# Designing a minibinder for an arthropod tRNA (uracil(54)-C(5))-methyltransferase

Target sequence: MEETLLDMKFQVSPEAFFQINVPATEVLYSMVADLVNASSSATVLDICCGTGTISLCLAKKGAKVIGIEMCPEAVENARLNATNNGLPDVAFICGKAEDVIHTAIMKCNTSEIIAVVDPPRAGLHQKVLKAIRATSKIKKLIYVSCNSNAAYTNFVDLCRTPSNNYRGCPFYPVQAMVVDMFPHTPHKELVMVFERVENLET

Starting binder: DDDDDDDDDDDEEFEEEAKRLMRKLMRYMRRARRIARKLLKDPDDEEAEEELEKVLKIIVRILMRYERVEAKLQ

Folding the sequences together gives this model.
Amino acid sequence: MEETLLDMKFQVSPEAFFQINVPATEVLYSMVADLVNASSSATVLDICCGTGTISLCLAKKGAKVIGIEMCPEAVENARLNATNNGLPDVAFICGKAEDVIHTAIMKCNTSEIIAVVDPPRAGLHQKVLKAIRATSKIKKLIYVSCNSNAAYTNFVDLCRTPSNNYRGCPFYPVQAMVVDMFPHTPHKELVMVFERVENLET
Amino acid sequence: DDDDDDDDDDDEEFEEEAKRLMRKLMRYMRRARRIARKLLKDPDDEEAEEELEKVLKIIVRILMRYERVEAKLQ
Repeated sequence: MEETLLDMKFQVSPEAFFQINVPATEVLYSMVADLVNASSSATVLDICCGTGTISLCLAKKGAKVIGIEMCPEAVENARLNATNNGLPDVAFICGKAEDVIHTAIMKCNTSEIIAVVDPPRAGLHQKVLKAIRATSKIKKLIYVSCNSNAAYTNFVDLCRTPSNNYRGCPFYPVQAMVVDMFPHTPHKELVMVFERVENLET
Repeated sequence: DDDDDDDDDDDEEFEEEAKRLMRKLMRYMRRARRIARKLLKDPDDEEAEEELEKVLKIIVRILMRYERVEAKLQ
């Protein structure tokens, strides 16, 4: 099944087709792109990228993007979507985020990284959070959540004091917002923006 | 602006509650920022780390309640 999002065409599974609210999805992705606001000095690391929708929207705006997704079928569709939309240079790495996060970071050749995460209901694996904390180039993180309570452990780990287990300067929340993804249901997406504390005087 | 949340009943009250929750959220996010900066300068400050974890828990609770209130306005 083919859908058009932000002037791009995507292959969607029959299951995803029944749940897509195209106008609300476009609002969410446009808002994430604005929050990312990536310069040419940044790579966007899209963790749990699915079929690459956010990744490709960002790439169309000129961002350098690397996506991570564990589902091989979703990665195959993401690569097809990239080719079909004239964005074949977007890289997608197939694997569990905890297994491939370091490889993805190494592929980020720019001076800064902006992470975008849309994790499953259980949140991000602790190893992924440790890698994000330890990578000083990751300056900003956008966390998209349908279940903010399940994300709590991730927020704490992003923000906790530097230690042997969580190296690097902590993050802190700077923005939060709600997007109504499913106007025919009570479900909404929360978007949290975190920034790394960088030896700032103020 | 106090910690009592009262969910009584109509669309106008839910809109006011959503606004109160958003103001409270912004306050706690600013507090989290201040604590994180303090912890960067003194990572061994166990009281500040404990406070940060409490503040993050409050932020998550506010977000969960905000979701419920916004759902009722739909």

All structures and outcomes here are computed predictions, and none has been checked by experiment.

## 1. E49L and A71L

What do E49L and A71L do in the binder's second helix? Their predicted effect is negative, so the starting design remains the parent. Both add greasy surface, but neither parent nor variant docks convincingly, leaving no contacts to explain the result.

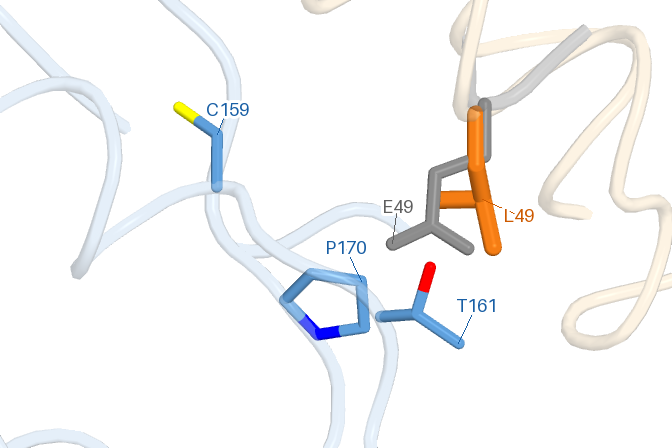
E49L near target Cys159, Thr161 and Pro170, with the old binder laid onto the new pose (old side chain gray, new orange, target blue). The close-ups each come from a single predicted structure, whose polar contacts are dashed; the text goes by what most predictions agree on, which may be fewer bonds.

## 2. L25F, L39M, L40D and Y66S

How do L25F, L39M and L40D in the first helix fare with Y66S in the second? Predicted binding is essentially unchanged, and the parent stays. The variant places Phe25 against target Ala176, Met39 against target Arg160 and Thr161, and Asp40 against target Val197, while Ser66 finds no lasting partner. These contacts bring no clear advantage.

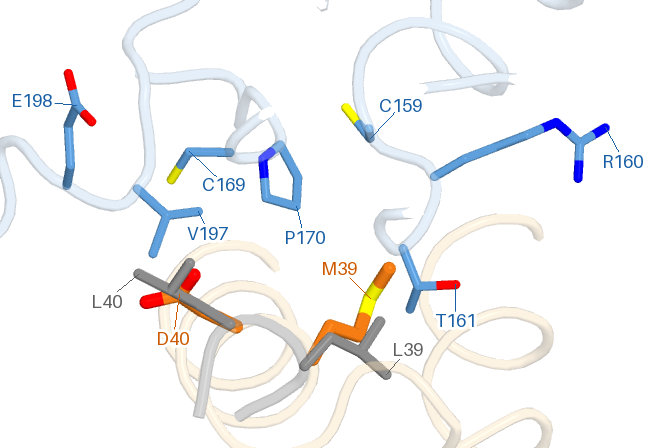
L40D and L39M near target Arg160, Thr161 and Val197.

## 3. K19R and L63F

What follows from K19R in the first helix and L63F in the second? The predicted gain is large, and this variant becomes the parent. Where the old pose was uncertain, binder Phe63 now lies against target Ala176, Met177, Val178 and Leu190, a nonpolar strand surface suited to its ring. Binder Arg19 makes no consistent contact, so Phe63 seems the likelier cause, although the edits are not separated.

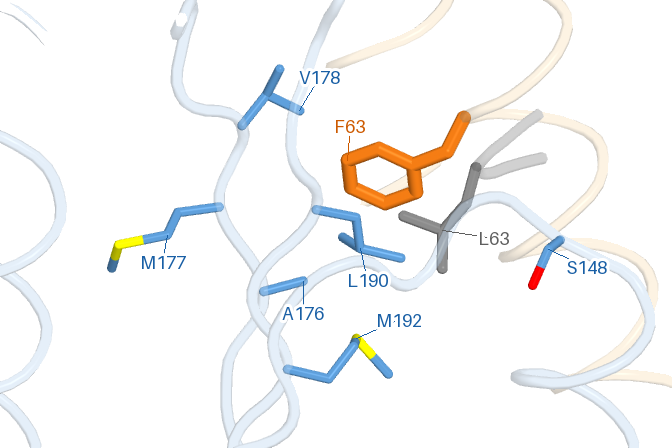
L63F beside target Ala176, Met177, Val178 and Leu190.

## 4. A36Y and E49R

How does the new parent respond to A36Y and E49R? They are predicted to weaken binding sharply and are dropped. In the parent, Ala36 sits against target Tyr172, while Glu49 meets target Arg160 and hydrogen-bonds to target Thr161. The variant has no reliable pose. Tyrosine may crowd a tight spot, and arginine may be repelled by target Arg160.

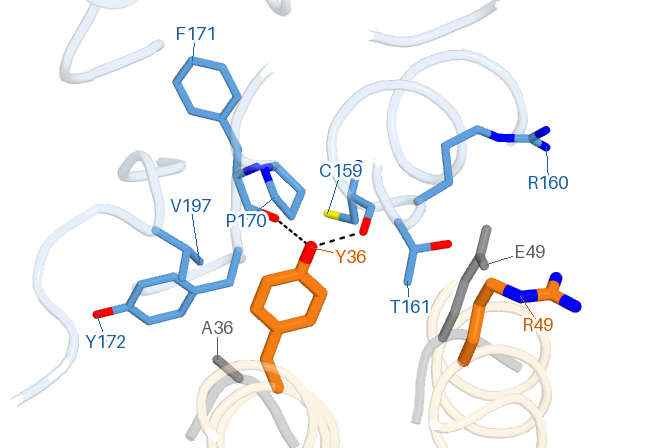
A36Y and E49R near target Arg160, Thr161 and Tyr172.

## 5. E70L

What does E70L do late in the second helix? It is expected to help and is carried forward. Binder Glu70 forms a salt bridge with target Lys188; Leu70 gives that up but still rests against the lysine. An exposed charge pair can be worth little in water, so covering the lysine's hydrocarbon stem may be more useful.

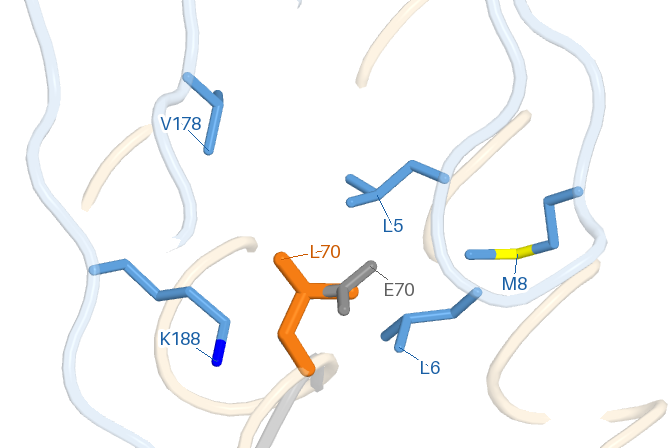
E70L near target Val178 and Lys188, with the old binder laid onto the new pose.

## 6. R33E, K41E, Y66F and Q74L

Where do R33E, K41E, Y66F and Q74L take the design? The variant scores far below the parent and is discarded. In the parent, Arg33 lies along target Tyr172 and Leu200, Tyr66 touches target Val178, Gln74 grazes target His184 and Pro186, and Lys41 has no regular partner. The variant no longer settles into a dependable pose. Reversing charges in the first helix or removing the tyrosine hydroxyl could be responsible.

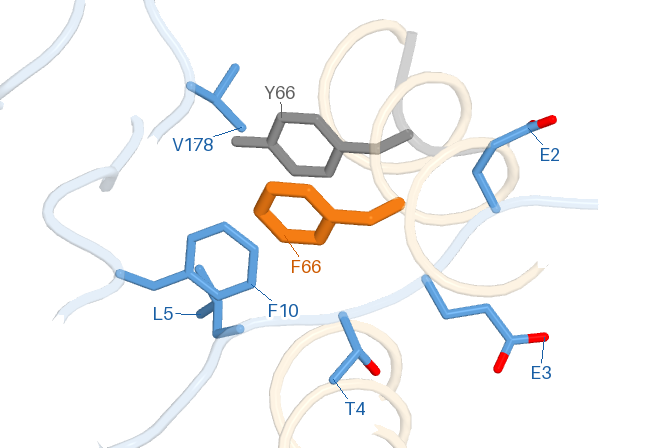
Y66F with target Leu5, Phe10 and Val178.

## 7. E15R, M29L, L40K and D45N

What is the effect of E15R, M29L, L40K and D45N? Together they are predicted to strengthen binding, and all enter the parent. Binder Lys40 keeps the leucine's contact with target Val197, reaches Glu198 and hydrogen-bonds to the backbone of Leu200. Its long stem and charged tip plausibly suit this mixed surface.

Binder Leu29 retains methionine's contacts with target Pro173, Gln175 and Ala176 but loses Val174 and Met192. Binder Asn45, in the connecting loop, brushes target Thr161, and binder Arg15 stays clear. No single edit can take the credit.

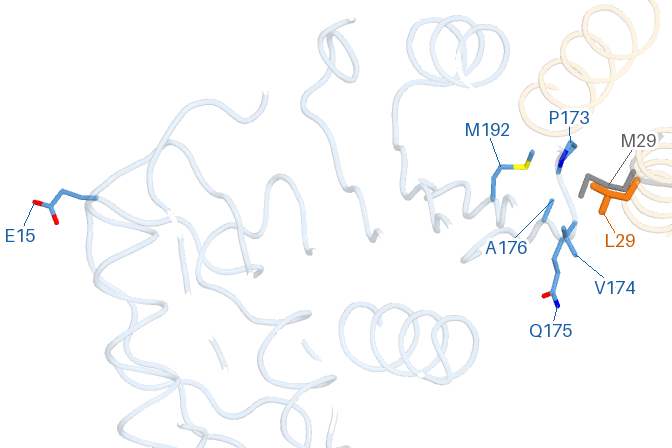
M29L beside target Pro173, Gln175 and Ala176.

## 8. D11R

What comes of D11R near the start of the first helix? The predicted effect is neutral, so the parent keeps Asp11. Neither side chain engages the target steadily, which probably explains why reversing the charge matters so little.

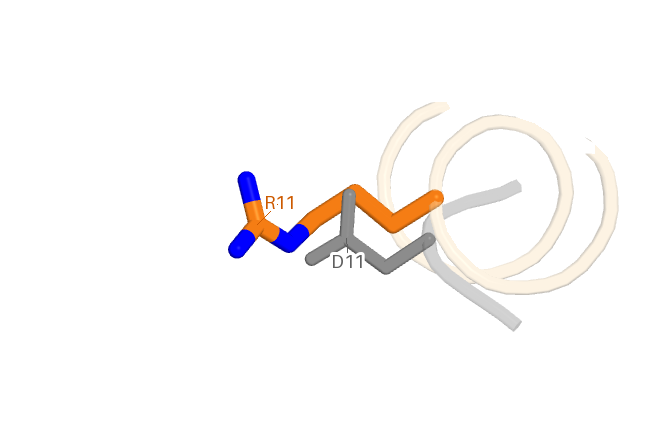
D11R, with no target residue close enough to be drawn.

## 9. A36L and Y66L

How do A36L and Y66L compare with the parent? They bring a large predicted loss and are rejected. Binder Leu36 adds target Val197 to alanine's contact with Tyr172, and binder Leu66 still meets target Val178, but the pose shifts. Binder Arg33 gains hydrogen bonds to the target backbone, while binder Ala32 leaves target Pro173 and binder Lys40 leaves target Val197 and Glu198. As with A36Y, extra bulk may displace the first helix, though Y66L could also contribute.

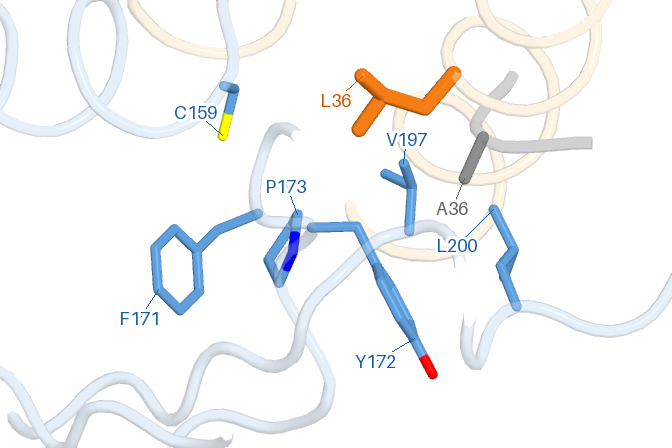
A36L near target Tyr172, Pro173 and Val197.

## 10. E67Y and L70V

What happens with E67Y and L70V in the second helix? The pair is expected to hurt, and the parent stands. Binder Glu67 rests on target Lys188, whereas Tyr67 only skims target Asn147 and Pro186. Binder Val70 still touches target Lys188, but valine is shorter than leucine and less comfortable in a helix. Poorer coverage of the lysine is one possible explanation.

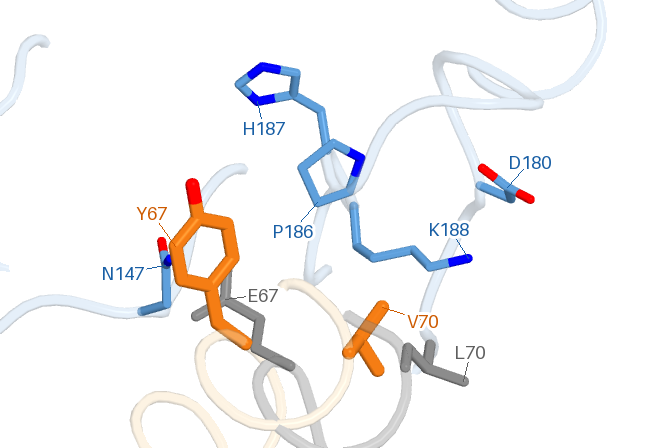
L70V and E67Y near target Asn147, Pro186 and Lys188.

## 11. E49Q and K57Y

What do E49Q and K57Y change? The variant scores about level with the parent and is not adopted. Like glutamate, binder Gln49 lies against target Arg160 and Thr161, though its hydrogen bond goes to the threonine's backbone. Binder Tyr57 takes over lysine's contact with target Tyr152. Both replacements seem to do much the same job, suggesting that position 49 can manage without a negative charge.

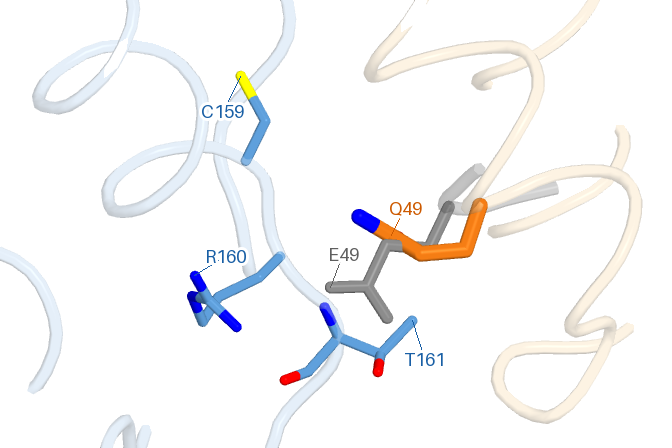
E49Q beside target Cys159, Arg160 and Thr161.

## 12. F63H and Y66D

How does the design fare with F63H and Y66D? The predicted effect is negative, and neither is kept. Binder His63 preserves phenylalanine's contacts with target Val178 and Leu190 and adds a hydrogen bond to the backbone of Lys188. Binder Asp66 meets that lysine but abandons target Val178, which tyrosine covers. The new polar contacts probably fail to repay the loss of hydrophobic cover.

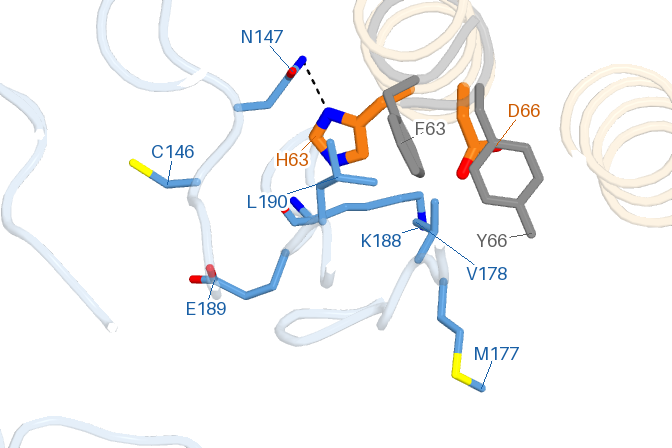
F63H and Y66D near target Val178, Lys188 and Leu190.

## 13. M26K and L56F

What results from M26K in the first helix and L56F in the second? A predicted loss leaves the parent in place. Binder Lys26 gives up methionine's faint contact with target Ala176. Binder Leu56 nestles among target Tyr152, Phe155, Val156, Cys159 and Pro173; Phe56 keeps these neighbors and reaches target Phe194 too. The contacts do not explain the decline, though the ring may fit less comfortably.

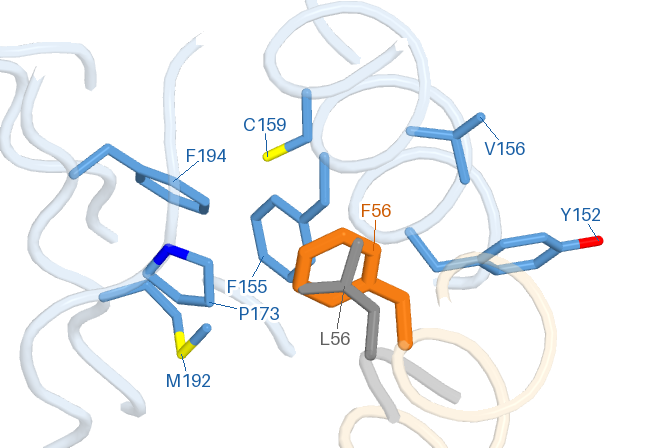
L56F among target Tyr152, Phe155, Val156, Cys159, Pro173 and Phe194.

## 14. F63L and E67M

What do F63L and E67M do together? They are expected to help, and this variant is the new parent. Binder Phe63 touches target Val178 and Leu190; Leu63 instead lies along Ala176, Met177 and Val178. Binder Met67 keeps glutamate's contact with target Lys188 and extends onto Val178 and Leu190. The flexible, nonpolar pair may share this patch better. Position 63 is back to its starting residue, so it evidently needs no ring in this setting.

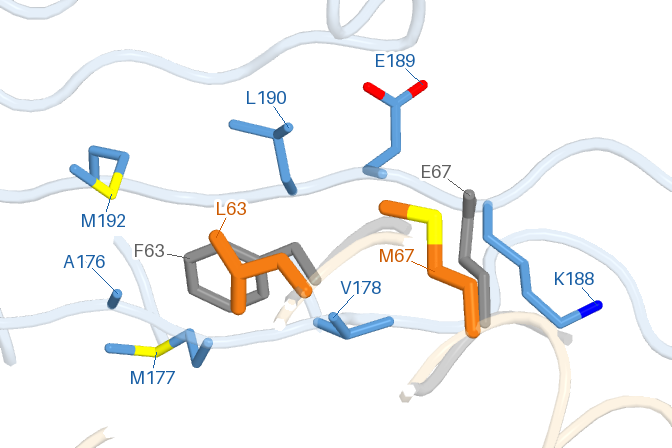
F63L and E67M near target Ala176, Val178, Lys188 and Leu190, with the old binder laid onto the new pose.

## 15. L29W and Y66I

How do L29W and Y66I affect the design? Their predicted effect is strongly negative, so the parent is retained. Its Leu29 rests on target Pro173, Gln175 and Ala176, and its Tyr66 on target Val178, whereas the variant has no trustworthy pose. Tryptophan may be too large against the strand, and isoleucine may be a poor substitute for tyrosine's broad face.

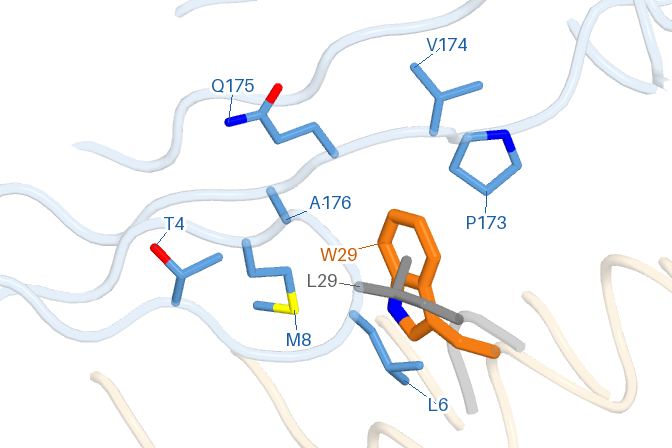
L29W near target Pro173, Val174, Gln175 and Ala176.

## What this target wants

Variant 14 is the best overall, scoring far above the start with a confidently predicted interface. It carries E15R, K19R, M29L, L40K, D45N, E67M and E70L.

Final binder: DDDDDDDDDDDEEFREEARRLMRKLMRYLRRARRIARKLKKDPDNEEAEEELEKVLKIIVRILMRYMRVLAKLQ

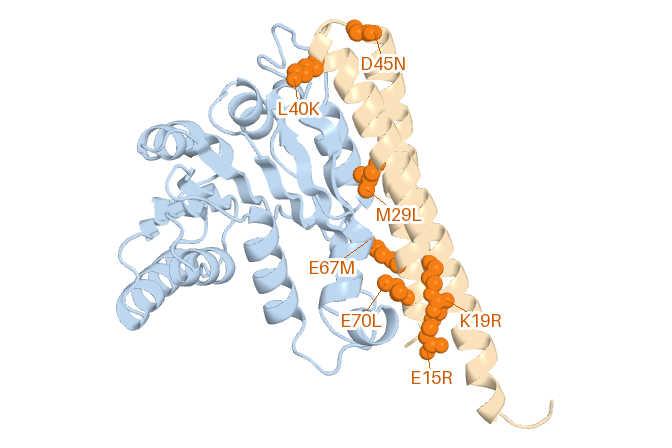
The final complex, with the target pale blue, the binder pale orange and side chains that differ from the start as orange spheres.

The predictions favor a hydrophobic face of medium-sized side chains on the binder's second helix. Leu56 and Val60 meet target Tyr152 and Phe155, while Leu63, Met67 and Leu70 gather around target Val178. Binder Tyr66 joins them and is worth keeping: once the binder docks, every variant replacing it scores lower, although each carries other edits.

On the first helix, the models prefer Leu29 and a small Ala36 against the target strand around Tyr172 and Pro173. Long or polar side chains suit the rim: binder Arg33 by target Tyr172, binder Lys40 by target Val197 to Leu200, and glutamate or glutamine at binder position 49 by target Arg160 and Thr161.

The predictions discourage larger residues at binder positions 29, 36 and 56, polar ones at 63 and 66, and charge reversals at 33 and 49. These warnings all come from combined edits, so each remains an inference.